The target is a carboxypeptidase regulatory-like domain-containing protein from Amycolatopsis, and the sequence used here may be only one domain of it. The binder is an antibody Fv, made of a VH and a VL chain. Every structure and every outcome below is computed by a prediction model; none has been measured.

Target sequence: MLFALEPADPDIEVLKACGYREPAVARGDERTRSITFEGASRTVVLTVTPTSGGLVRVDGWLTPPAALPVELRTPDGPVATSSDERGRFAFDQVGRGTVQLVVRDNGTTLTPSIVV

Starting binder, VH then VL: VH: EVQLQQSGPELVKPGASVKISCKASGYDFTEYTMNWVKQSPEKSLEWIGEMLTIAGMVTYNQNFKAKATLTVDQSSSTAYMQLKSLTSEDSAVYYCARSAPHGRDDSYHAMDVWGTGTTVTVSS VL: DIQMTQSPASLSASVGATVTITCRTSENIKNKLAWYQQRQGKSPQLLVYAASNLADGVPSRFSGSGSGTQYSLKINSLQSEDVARYYCQHYYSIPTTFGGGTQLEIK

This is the structural model for those sequences.
């Protein structure tokens, strides 16, 4: 009896961080920062903006543009939304800590975990 | 006061290239996207593309992908558009226009501030 | 690409009149619609976003309405400074597209 080896999961793409940017600020306010993630078929930009109460807002930009389900895995559990037809999405009031974005198309696209 | 100041008019020959600048002031340049729009008598207003200024990432209208190159200099709060291989059909007024990056309302894609416009005339 | 059909192409009305400009779309744009005013020799200015919300500083005599594939811009109590070209635009999908414009004149 031969064991069938499961092929590598072709439906999962793990993006790689390839850019990080923190814009200059004239004084001590915490800044909006961006992280760019790239893969073979898709690029994602996340921006992290501090908000009141020690929380952040996470905004996202998908290219190629598409309206897709998106989920942010957070220390407080997953939060789900959808990108619009221009590939834009947002998560309000995200707790600080380690997060991971999940984009669902016919397969699954993951970012590495990042700290917000 | 929010302003988008564009470079002055250009008179160019067919086949040349031109680079138009759009200098932003009065707001945080990296918190908005920058759009470019062509205004011509034949086709009125056409969207060329948008720049996510914080990341330098561009989404093009497919019709302009071979014609236009959008770039940004974040340190000077300036967006640029280069048009190449110019023909008389490229004669137009070109605008930069910002749109809100996102928001709790639906305005985040509307172009709330427009540049001063740059007239490009291709002599043939 | 979503087609944006504005009507009328031009109109003329007296000061104090009420005018309506319409914009039809080739598919449902889910109220992702803006109206712009462009005065002669000037850059466009945002009047309305999300079909019905006035942009900051726009006089209340302007109003936007509609849904789905049919939208309108209404100008009450027309003023002489309202002479301009008016454009609708969807921002629902890529590419974003504009209507052909409506030239408004005073009789």
């Amino acid at each position: 009896m031969l064991f069938a080896l499961e092929p590598a999961d072709p439906d999962i793409e793990v993006l790689k961080a390839c850019g990080y940017r923190e814009p200059a600020v004239a004084r001590g306010d915490e800044r909006t920062r961006s992280i760019t993630f790239e893969g073979a078929s898709r690029t994602v930009v996340l921006t992290v903006t501090p908000t009141s109460g020690g929380l952040v807002r996470v905004d996202g930009w998908l290219t190629p543009p598409a309206a897709l389900p998106v989920e942010l895995r957070t220390p407080d559990g997953p939060v789900a939304t959808s990108s619009d037809e221009r590939g834009r999405f947002a998560f309000d009031q995200v707790g600080r800590g380690t997060v991971q974005l999940v984009v669902r198309d016919n397969g699954t696209t993951l970012t590495p975990s990042i700290v917000v | 006061e929010v302003q988008l100041q564009q470079s002055g008019p250009e008179l160019v020959k067919p086949g040349a290239s031109v680079k138009i600048s759009c200098k932003a002031s009065g707001y945080d340049f990296t918190e908005y996207t920058m759009n470019w729009v062509k205004q011509s008598p034949e086709k009125s207003l056409e969207w060329i593309g948008e720049m996510l200024t914080i990341a330098g990432m561009v989404t093009y209208n497919q019709n302009f992908k071979a014609k236009a190159t959008l770039t940004v200099d974040q340190s000077s709060s300036t967006a640029y558009m280069q048009l190449k291989s110019l023909t008389s059909e490229d004669s137009a007024v070109y605008y930069c226009a910002r749109s809100a990056p996102h928001g709790r309302d639906d305005s985040y894609h509307a172009m709330d501030v427009w540049g001063t416009g740059t007239t490009v005339t291709v002599s043939s | 690409d979503i087609q944006m059909t504005q009507s009328p192409a031009s109109l003329s009305a007296s000061v104090g009149a009420t005018v309506t400009i319409t914009c039809r779309t080739s598919e449902n744009i889910k109220n992702k619609l803006a109206w712009y005013q462009q005065r002669q020799g000037k850059s466009p200015q945002l009047l309305v976003y999300a079909a019905s919300n006035l942009a900051d500083g726009v006089p209340s005599r302007f109003s936007g309405s509609g849904s789905g594939t049919q939208y309108s811009l209404k100008i009450n109590s027309l003023q002489s400074e309202d002479v301009a070209r008016y454009y609708c635009q969807h921002y629902y999908s890529i590419p974003t597209t504009f209507g052909g414009g409506t030239q408004l004149e005073i009789k």

Residues are numbered sequentially along each chain as shown, not by an antibody scheme.

The starting design sits mainly on the target's strands. Target Trp61 is the broad aromatic surface, with Val45 and Thr63 beside it. Around it lie positive charges, at target Arg21, Arg57, Arg86 and Arg88, and negative ones at target Asp59 and Glu85. VH covers most of this. Its CDR-H2 lies over target Trp61 and Val45, and Glu50 there forms salt bridges with target Arg86 and Arg88. VL reaches only the loop at target Glu85 and Arg86.

Each round below is compared with the reference, meaning the best design so far.

### Round 1: VH Pro101→Tyr

VH Pro101 lies in CDR-H3 and makes only slight contact with target Arg88. This substitution puts a large aromatic side chain with a hydroxyl group in its place.

The new design is more likely to bind, by the model, and becomes the reference. Tyr101 still touches target Arg88 only lightly, and now grazes target Thr47 too. The larger side chain may simply offer more surface, but contacts this thin do not really explain the gain.

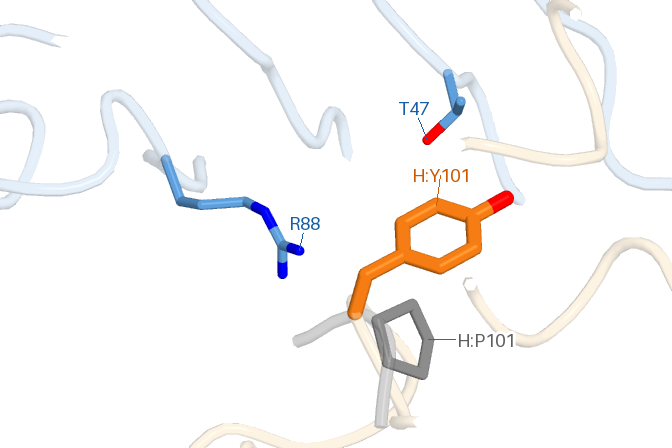
VH Pro101→Tyr, with the old side chain in gray, the new one in orange and target Thr47 and Arg88 in blue. Dashes in these pictures mark polar contacts in a single prediction; the text counts only contacts that most of the models share.

### Round 2: VH Met57→His + VL Ile94→Asp

VH Met57, in CDR-H2, packs against target Val45, Trp61 and Thr63. VL Ile94, in CDR-L3, rests on target Pro65 and Arg86.

By the score, the pair is superior to the reference and replaces it. His57 keeps its packing on target Val45 and hydrogen-bonds to target Thr63. VL Asp94 still packs on target Arg86 and adds a salt bridge to it. Elsewhere, VH Ile54 loses target Thr47 and VH Ala55 loses target Val45. An acid facing an arginine is a plausible source of the gain, though the round cannot separate it from the histidine.

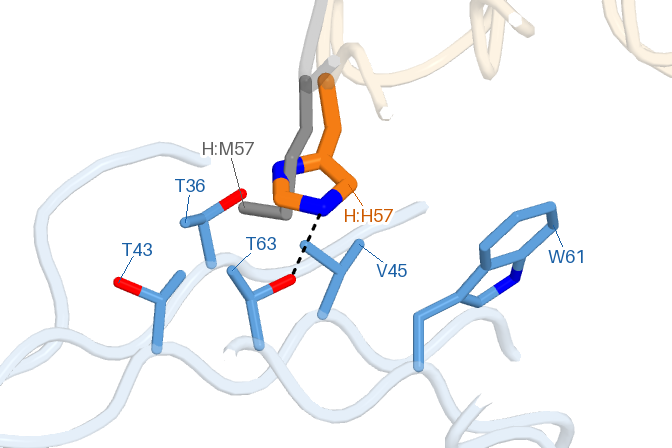
VH Met57→His beside target Thr36, Thr43, Val45, Trp61 and Thr63.

### Round 3: VH Leu52→Val + Ile54→Leu + Gly103→Ala

In the reference, VH Leu52 packs on target Val45 and Trp61, and VH Ile54 on target Thr32, Arg33 and Ser34. VH Gly103, in CDR-H3, comes only lightly against target Arg57.

The triple substitution is less likely to bind, by the model, so the reference stands. Val52 holds target Trp61 but no longer reaches target Val45, as might be expected of a shorter side chain. Leu54 actually spreads further, adding target Arg21, Glu22 and Pro23, while Ala103 lightly touches target Asp59 and Ala90. More contact at one position evidently does not rescue the group, and no single change can be blamed.

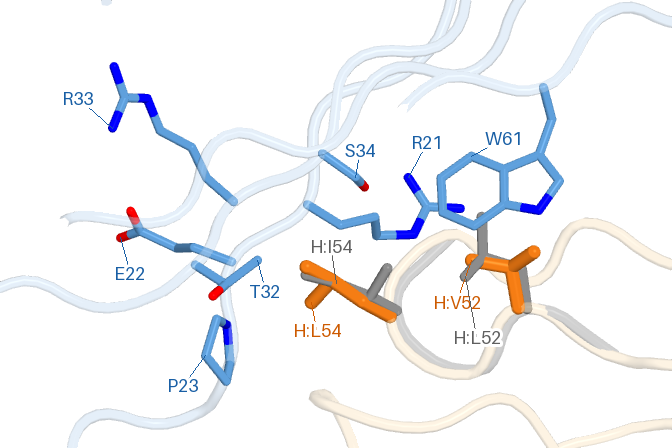
VH Ile54→Leu and Leu52→Val near target Arg21, Glu22, Pro23, Thr32, Arg33, Ser34 and Trp61.

### Round 4: VH Asp28→Thr + His102→Arg

VH Asp28, in CDR-H1, forms a salt bridge with target Arg31. VH His102, in CDR-H3, packs on target Arg57.

This version is inferior by the score, and the reference is kept. Thr28 has no steady contact with the target, while Arg102 packs on target Asp59. VH Glu31 also loses its hydrogen bond to target Thr32, and VH Ile54 its packing on target Arg33. Threonine carries no charge to pair with target Arg31, which probably hurts, but the arginine at 102 is not tested alone.

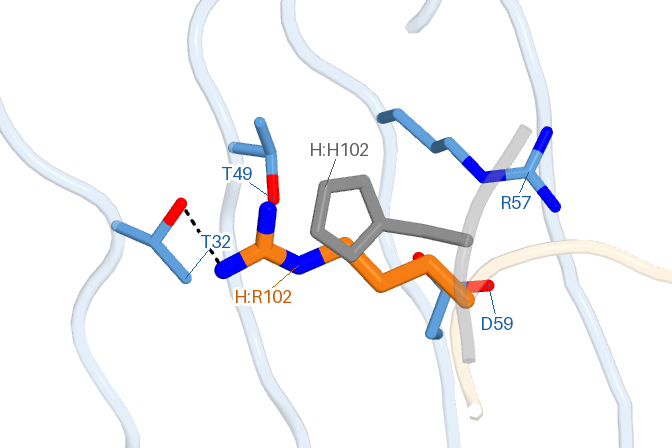
VH His102→Arg near target Thr32, Thr49, Arg57 and Asp59.

### Round 5: VH His102→Arg + Gly103→Val + His109→Asn

All three positions are in CDR-H3. In the reference, VH His102 packs on target Arg57, Gly103 scarcely meets that same residue, and His109 packs on target Arg88. VH Asp28 remains in place this time.

The model rates the trio more likely to bind than the reference, and it is carried forward. Arg102 forms a salt bridge with target Asp59 and hydrogen bonds to target Thr32 and Thr49. Val103 packs on target Arg88, Phe89 and Ala90, and Asn109 hydrogen-bonds to target Arg88. VH Tyr108 also gains a hydrogen bond to target Asp84, and VL Asp94 gains packing on target Pro65. Pairing arginine with an acid is a likely contributor, but the credit belongs to the group.

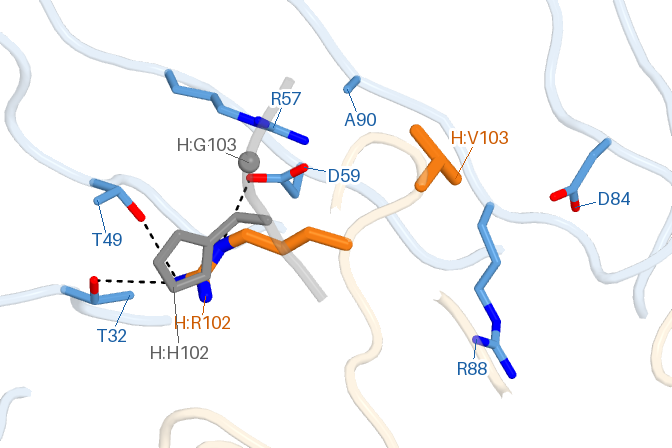
VH His102→Arg and Gly103→Val among target Thr32, Thr49, Arg57, Asp59, Asp84, Arg88 and Ala90.

### Round 6: VH Leu52→Ile + VL Asp94→Glu

VH Leu52 packs on target Val45 and Trp61. VL Asp94 packs on target Pro65 and forms a salt bridge with target Arg86.

By the score the pair is inferior, and the reference does not change. Ile52 keeps target Trp61 but not Val45. Glu94 keeps the salt bridge with target Arg86 but gives up target Pro65. In VH, Asp28 loses its salt bridge to target Arg31, Glu31 its hydrogen bond to target Thr32, and Glu50 its packing on target Trp61. Both substitutions preserve the chemical class, so small differences in side-chain shape or length may matter here.

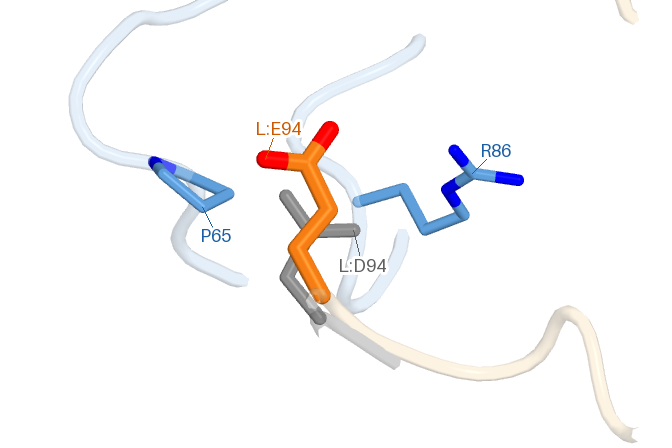
VL Asp94→Glu next to target Pro65 and Arg86.

### Round 7: VH Leu52→Phe + VL Ser93→Pro

VH Leu52 again starts from its packing on target Val45 and Trp61. VL Ser93 makes marginal contact with target Glu85 and Arg86.

The result is much less likely to bind, by the model, and the reference holds. Neither new residue is placed reliably against the target, so there are no contacts to interpret. Phenylalanine may be too bulky for the space leucine fills, but the proline changes at the same time.

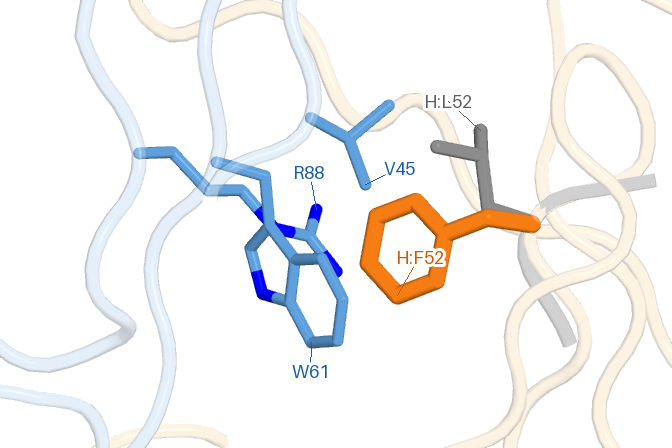
VH Leu52→Phe near target Val45, Trp61 and Arg88.

### Round 8: VH Ile54→Val + Val103→Ser + Asn109→Met

VH Ile54 packs on target Thr32, Arg33 and Ser34. VH Val103 covers target Arg88, Phe89 and Ala90, and VH Asn109 hydrogen-bonds to target Arg88.

The combination scores as inferior and is set aside. Val54 packs only on target Ser34, to which its backbone also hydrogen-bonds. Ser103 has just a light touch on target Arg57, and Met109 packs on target Arg88 without the hydrogen bond. VH Arg102 gains packing on target Thr49, while VH Tyr101 loses its hydrogen bond to target Thr47. Less nonpolar surface at 54 and 103 is a reasonable, unseparated explanation.

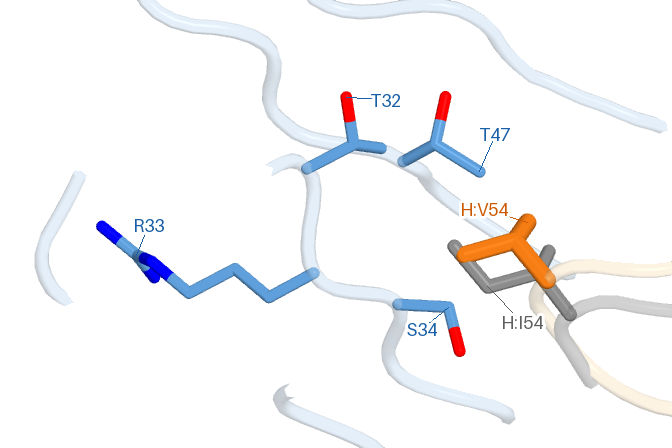
VH Ile54→Val near target Thr32, Arg33, Ser34 and Thr47.

### Round 9: VH Thr33→Arg

VH Thr33, in CDR-H1, is a small residue packed on target Trp61. The substitution is made alone and introduces a long, positively charged side chain.

Binding becomes much less likely, by the model, and the reference remains. Arg33 lies close to target Arg88, a like charge, and the packing on target Trp61 is gone. VH Tyr101 loses both its hydrogen bond and its packing on target Thr47, and VH Arg102 loses its hydrogen bond to target Thr32. Repulsion between the two arginines is the likeliest reason.

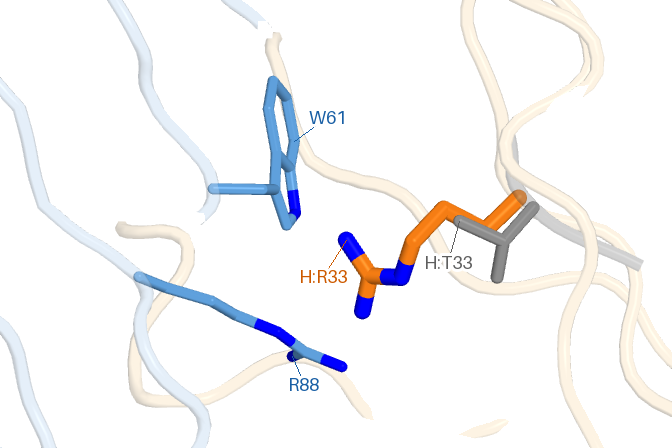
VH Thr33→Arg facing target Trp61 and Arg88.

### Round 10: VH Thr30→Asp + Asp105→Glu

VH Thr30, in CDR-H1, only brushes target Pro23. VH Asp105, in CDR-H3, has no steady contact with the target.

This design is superior to the reference by the score and takes its place. Asp30 forms salt bridges with target Arg21 and Arg31 and packs on target Pro23. Glu105 still has no steady contact. VH Ile54 adds packing on target Pro23 and VH Gln74 on target Arg21, while VH Tyr101 gives up target Trp61. The new acid near two arginines is the more visible explanation, although the round does not isolate it.

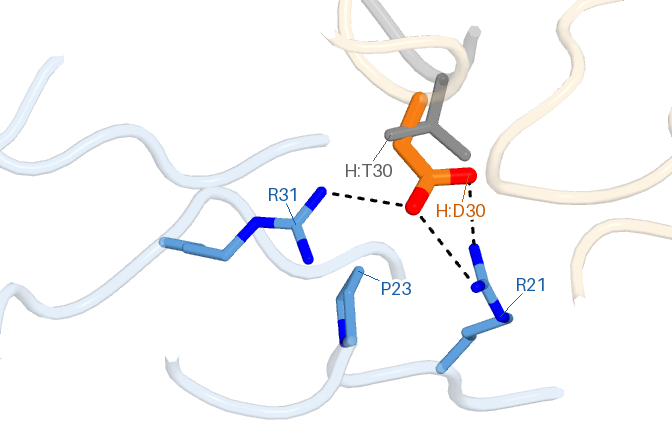
VH Thr30→Asp close to target Arg21, Pro23 and Arg31.

### Round 11: VH Glu31→Pro + Tyr101→Thr + Arg102→Gly

VH Glu31 hydrogen-bonds to target Thr32, and VH Tyr101 both hydrogen-bonds to and packs on target Thr47. VH Arg102 forms a salt bridge with target Asp59, packs there and on target Arg57 despite the like charge, and hydrogen-bonds to target Thr32 and Thr49.

By the model, the triple is much less likely to bind, and the reference is retained. Pro31 and Gly102 keep only faint contact, with target Thr32 and Arg57 respectively, and Thr101 has none that is steady. Also lost are the VH Asp30 salt bridge to target Arg31, VH Thr33's packing on target Trp61 and VH Thr59's hydrogen bond to target Trp61. Three smaller or less polar side chains remove much of the anchoring at once, so their shares cannot be divided.

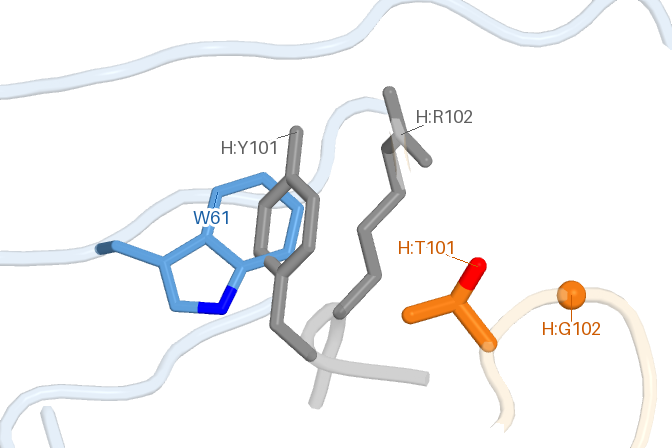
VH Arg102→Gly and Tyr101→Thr near target Trp61, with the old binder laid onto the new pose.

### Round 12: VH Leu52→Ile + Arg102→Asn

VH Leu52 packs on target Val45 and Trp61. VH Arg102 has the same salt bridge, hydrogen bonds and packing as before the previous round.

The pair is inferior by the score and goes no further. Ile52 keeps both of leucine's contacts here, whereas Asn102 packs only on target Arg57. VH Tyr101 gains target Trp61, but VH Thr33, Glu50 and His57 all lose it. Asparagine has no charge with which to pair target Asp59, a likely part of the loss.

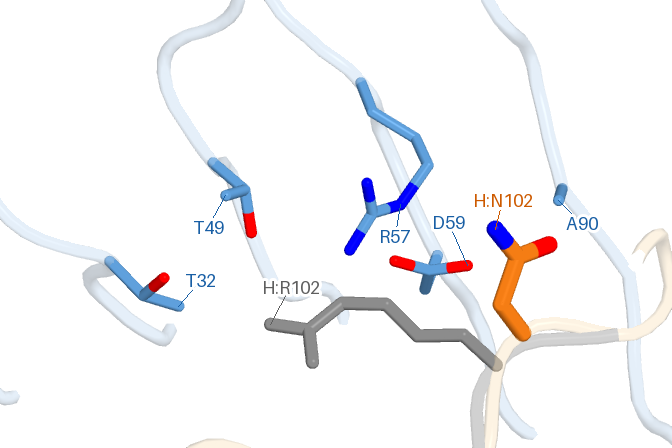
VH Arg102→Asn near target Thr32, Thr49, Arg57, Asp59 and Ala90.

### Round 13: VH His57→Met

VH His57 packs on target Thr43, Val45, Trp61 and Thr63, and hydrogen-bonds to target Thr63. This single substitution restores the starting residue within the present reference.

It is less likely to bind, by the model, so histidine stays. Met57 still packs on target Val45, Trp61 and Thr63, but without the hydrogen bond. VH Ile54 exchanges target Pro23 for Arg21, and VH Ala55 gains target Val45. VH Thr59 and Tyr101 lose their hydrogen bonds to target Trp61 and Thr47. Histidine's polarity probably suits a site that mixes threonines with nonpolar residues.

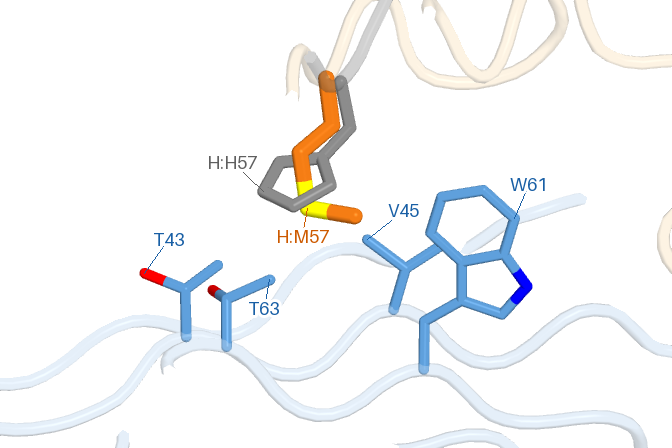
VH His57→Met among target Thr43, Val45, Trp61 and Thr63.

### Round 14: VH Val103→Trp + VL Tyr92→Asn

VH Val103 packs on target Arg88, Phe89 and Ala90, and its backbone hydrogen-bonds to target Arg57. VL Tyr92 packs on and hydrogen-bonds to target Glu85.

The score places this pair below the reference, which is unchanged. Trp103 keeps the backbone hydrogen bond but packs only on target Arg88. Asn92 has weak contact with target Glu85 and Arg86. VL Lys30 and Lys32 gain salt bridges to target Glu85 and Asp84, while VH Arg104 loses its salt bridge to target Asp92, VH Tyr101 its hydrogen bond to target Thr47, and VL Asp94 its packing on target Pro65. Tryptophan's bulk may fit poorly, but the two changes are not separated.

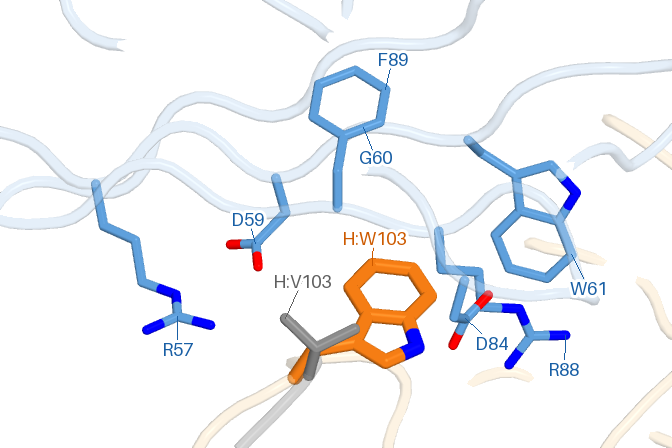
VH Val103→Trp near target Arg57, Asp59, Gly60, Trp61, Asp84, Arg88 and Phe89.

### The best design

The best design is the one from round 10, with VH Thr30→Asp and Asp105→Glu added to the earlier gains. By the model, it is much more likely to bind than the starting design, and its interface is predicted with confidence.

Final binder, VH then VL: VH: EVQLQQSGPELVKPGASVKISCKASGYDFDEYTMNWVKQSPEKSLEWIGEMLTIAGHVTYNQNFKAKATLTVDQSSSTAYMQLKSLTSEDSAVYYCARSAYRVREDSYNAMDVWGTGTTVTVSS VL: DIQMTQSPASLSASVGATVTITCRTSENIKNKLAWYQQRQGKSPQLLVYAASNLADGVPSRFSGSGSGTQYSLKINSLQSEDVARYYCQHYYSDPTTFGGGTQLEIK

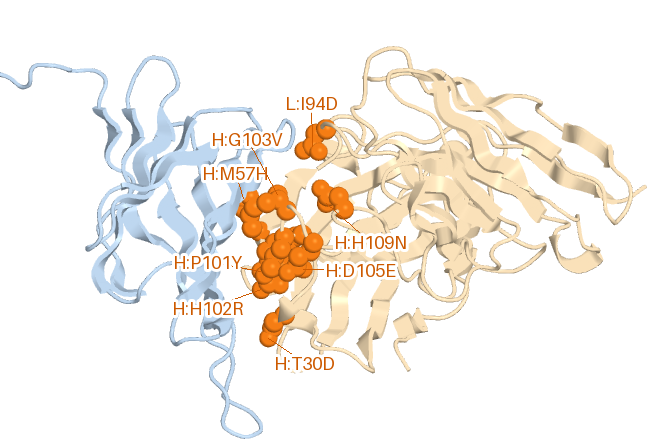
The whole final complex, with the target in pale blue, the binder in pale orange and the side chains that differ from the start as orange spheres.

### What this target wants from a binder

The predictions favor acids facing the target's arginines: VH Asp28 and Asp30 toward Arg31, with Asp30 also at Arg21, VH Glu50 at Arg86 and Arg88, and VL Asp94 at Arg86. None of these acids is tested alone, and glutamate at VL 94 appears only in a losing pair.

Around target Trp61, they favor a small residue at VH 33 and histidine at VH 57. These are the firmest lessons, since arginine at 33 and methionine at 57 each lose as single changes. Leucine at VH 52 and isoleucine at VH 54 are the safer choices, because every alternative falls in a losing group, though never alone.

In CDR-H3, tyrosine at VH 101 outranks proline on its own. Arginine at VH 102 suits target Asp59, and a mid-sized nonpolar valine at VH 103 suits target Arg88, Phe89 and Ala90. Support for these two comes from combinations, and arginine 102 also appears in a losing pair. VL Tyr92 is worth keeping for target Glu85, with the same caution.

What to avoid is positive charge near target Arg88, as at VH 33, and, more tentatively, bulky aromatics at VH 52 or 103 and the loss of several CDR-H3 anchors together.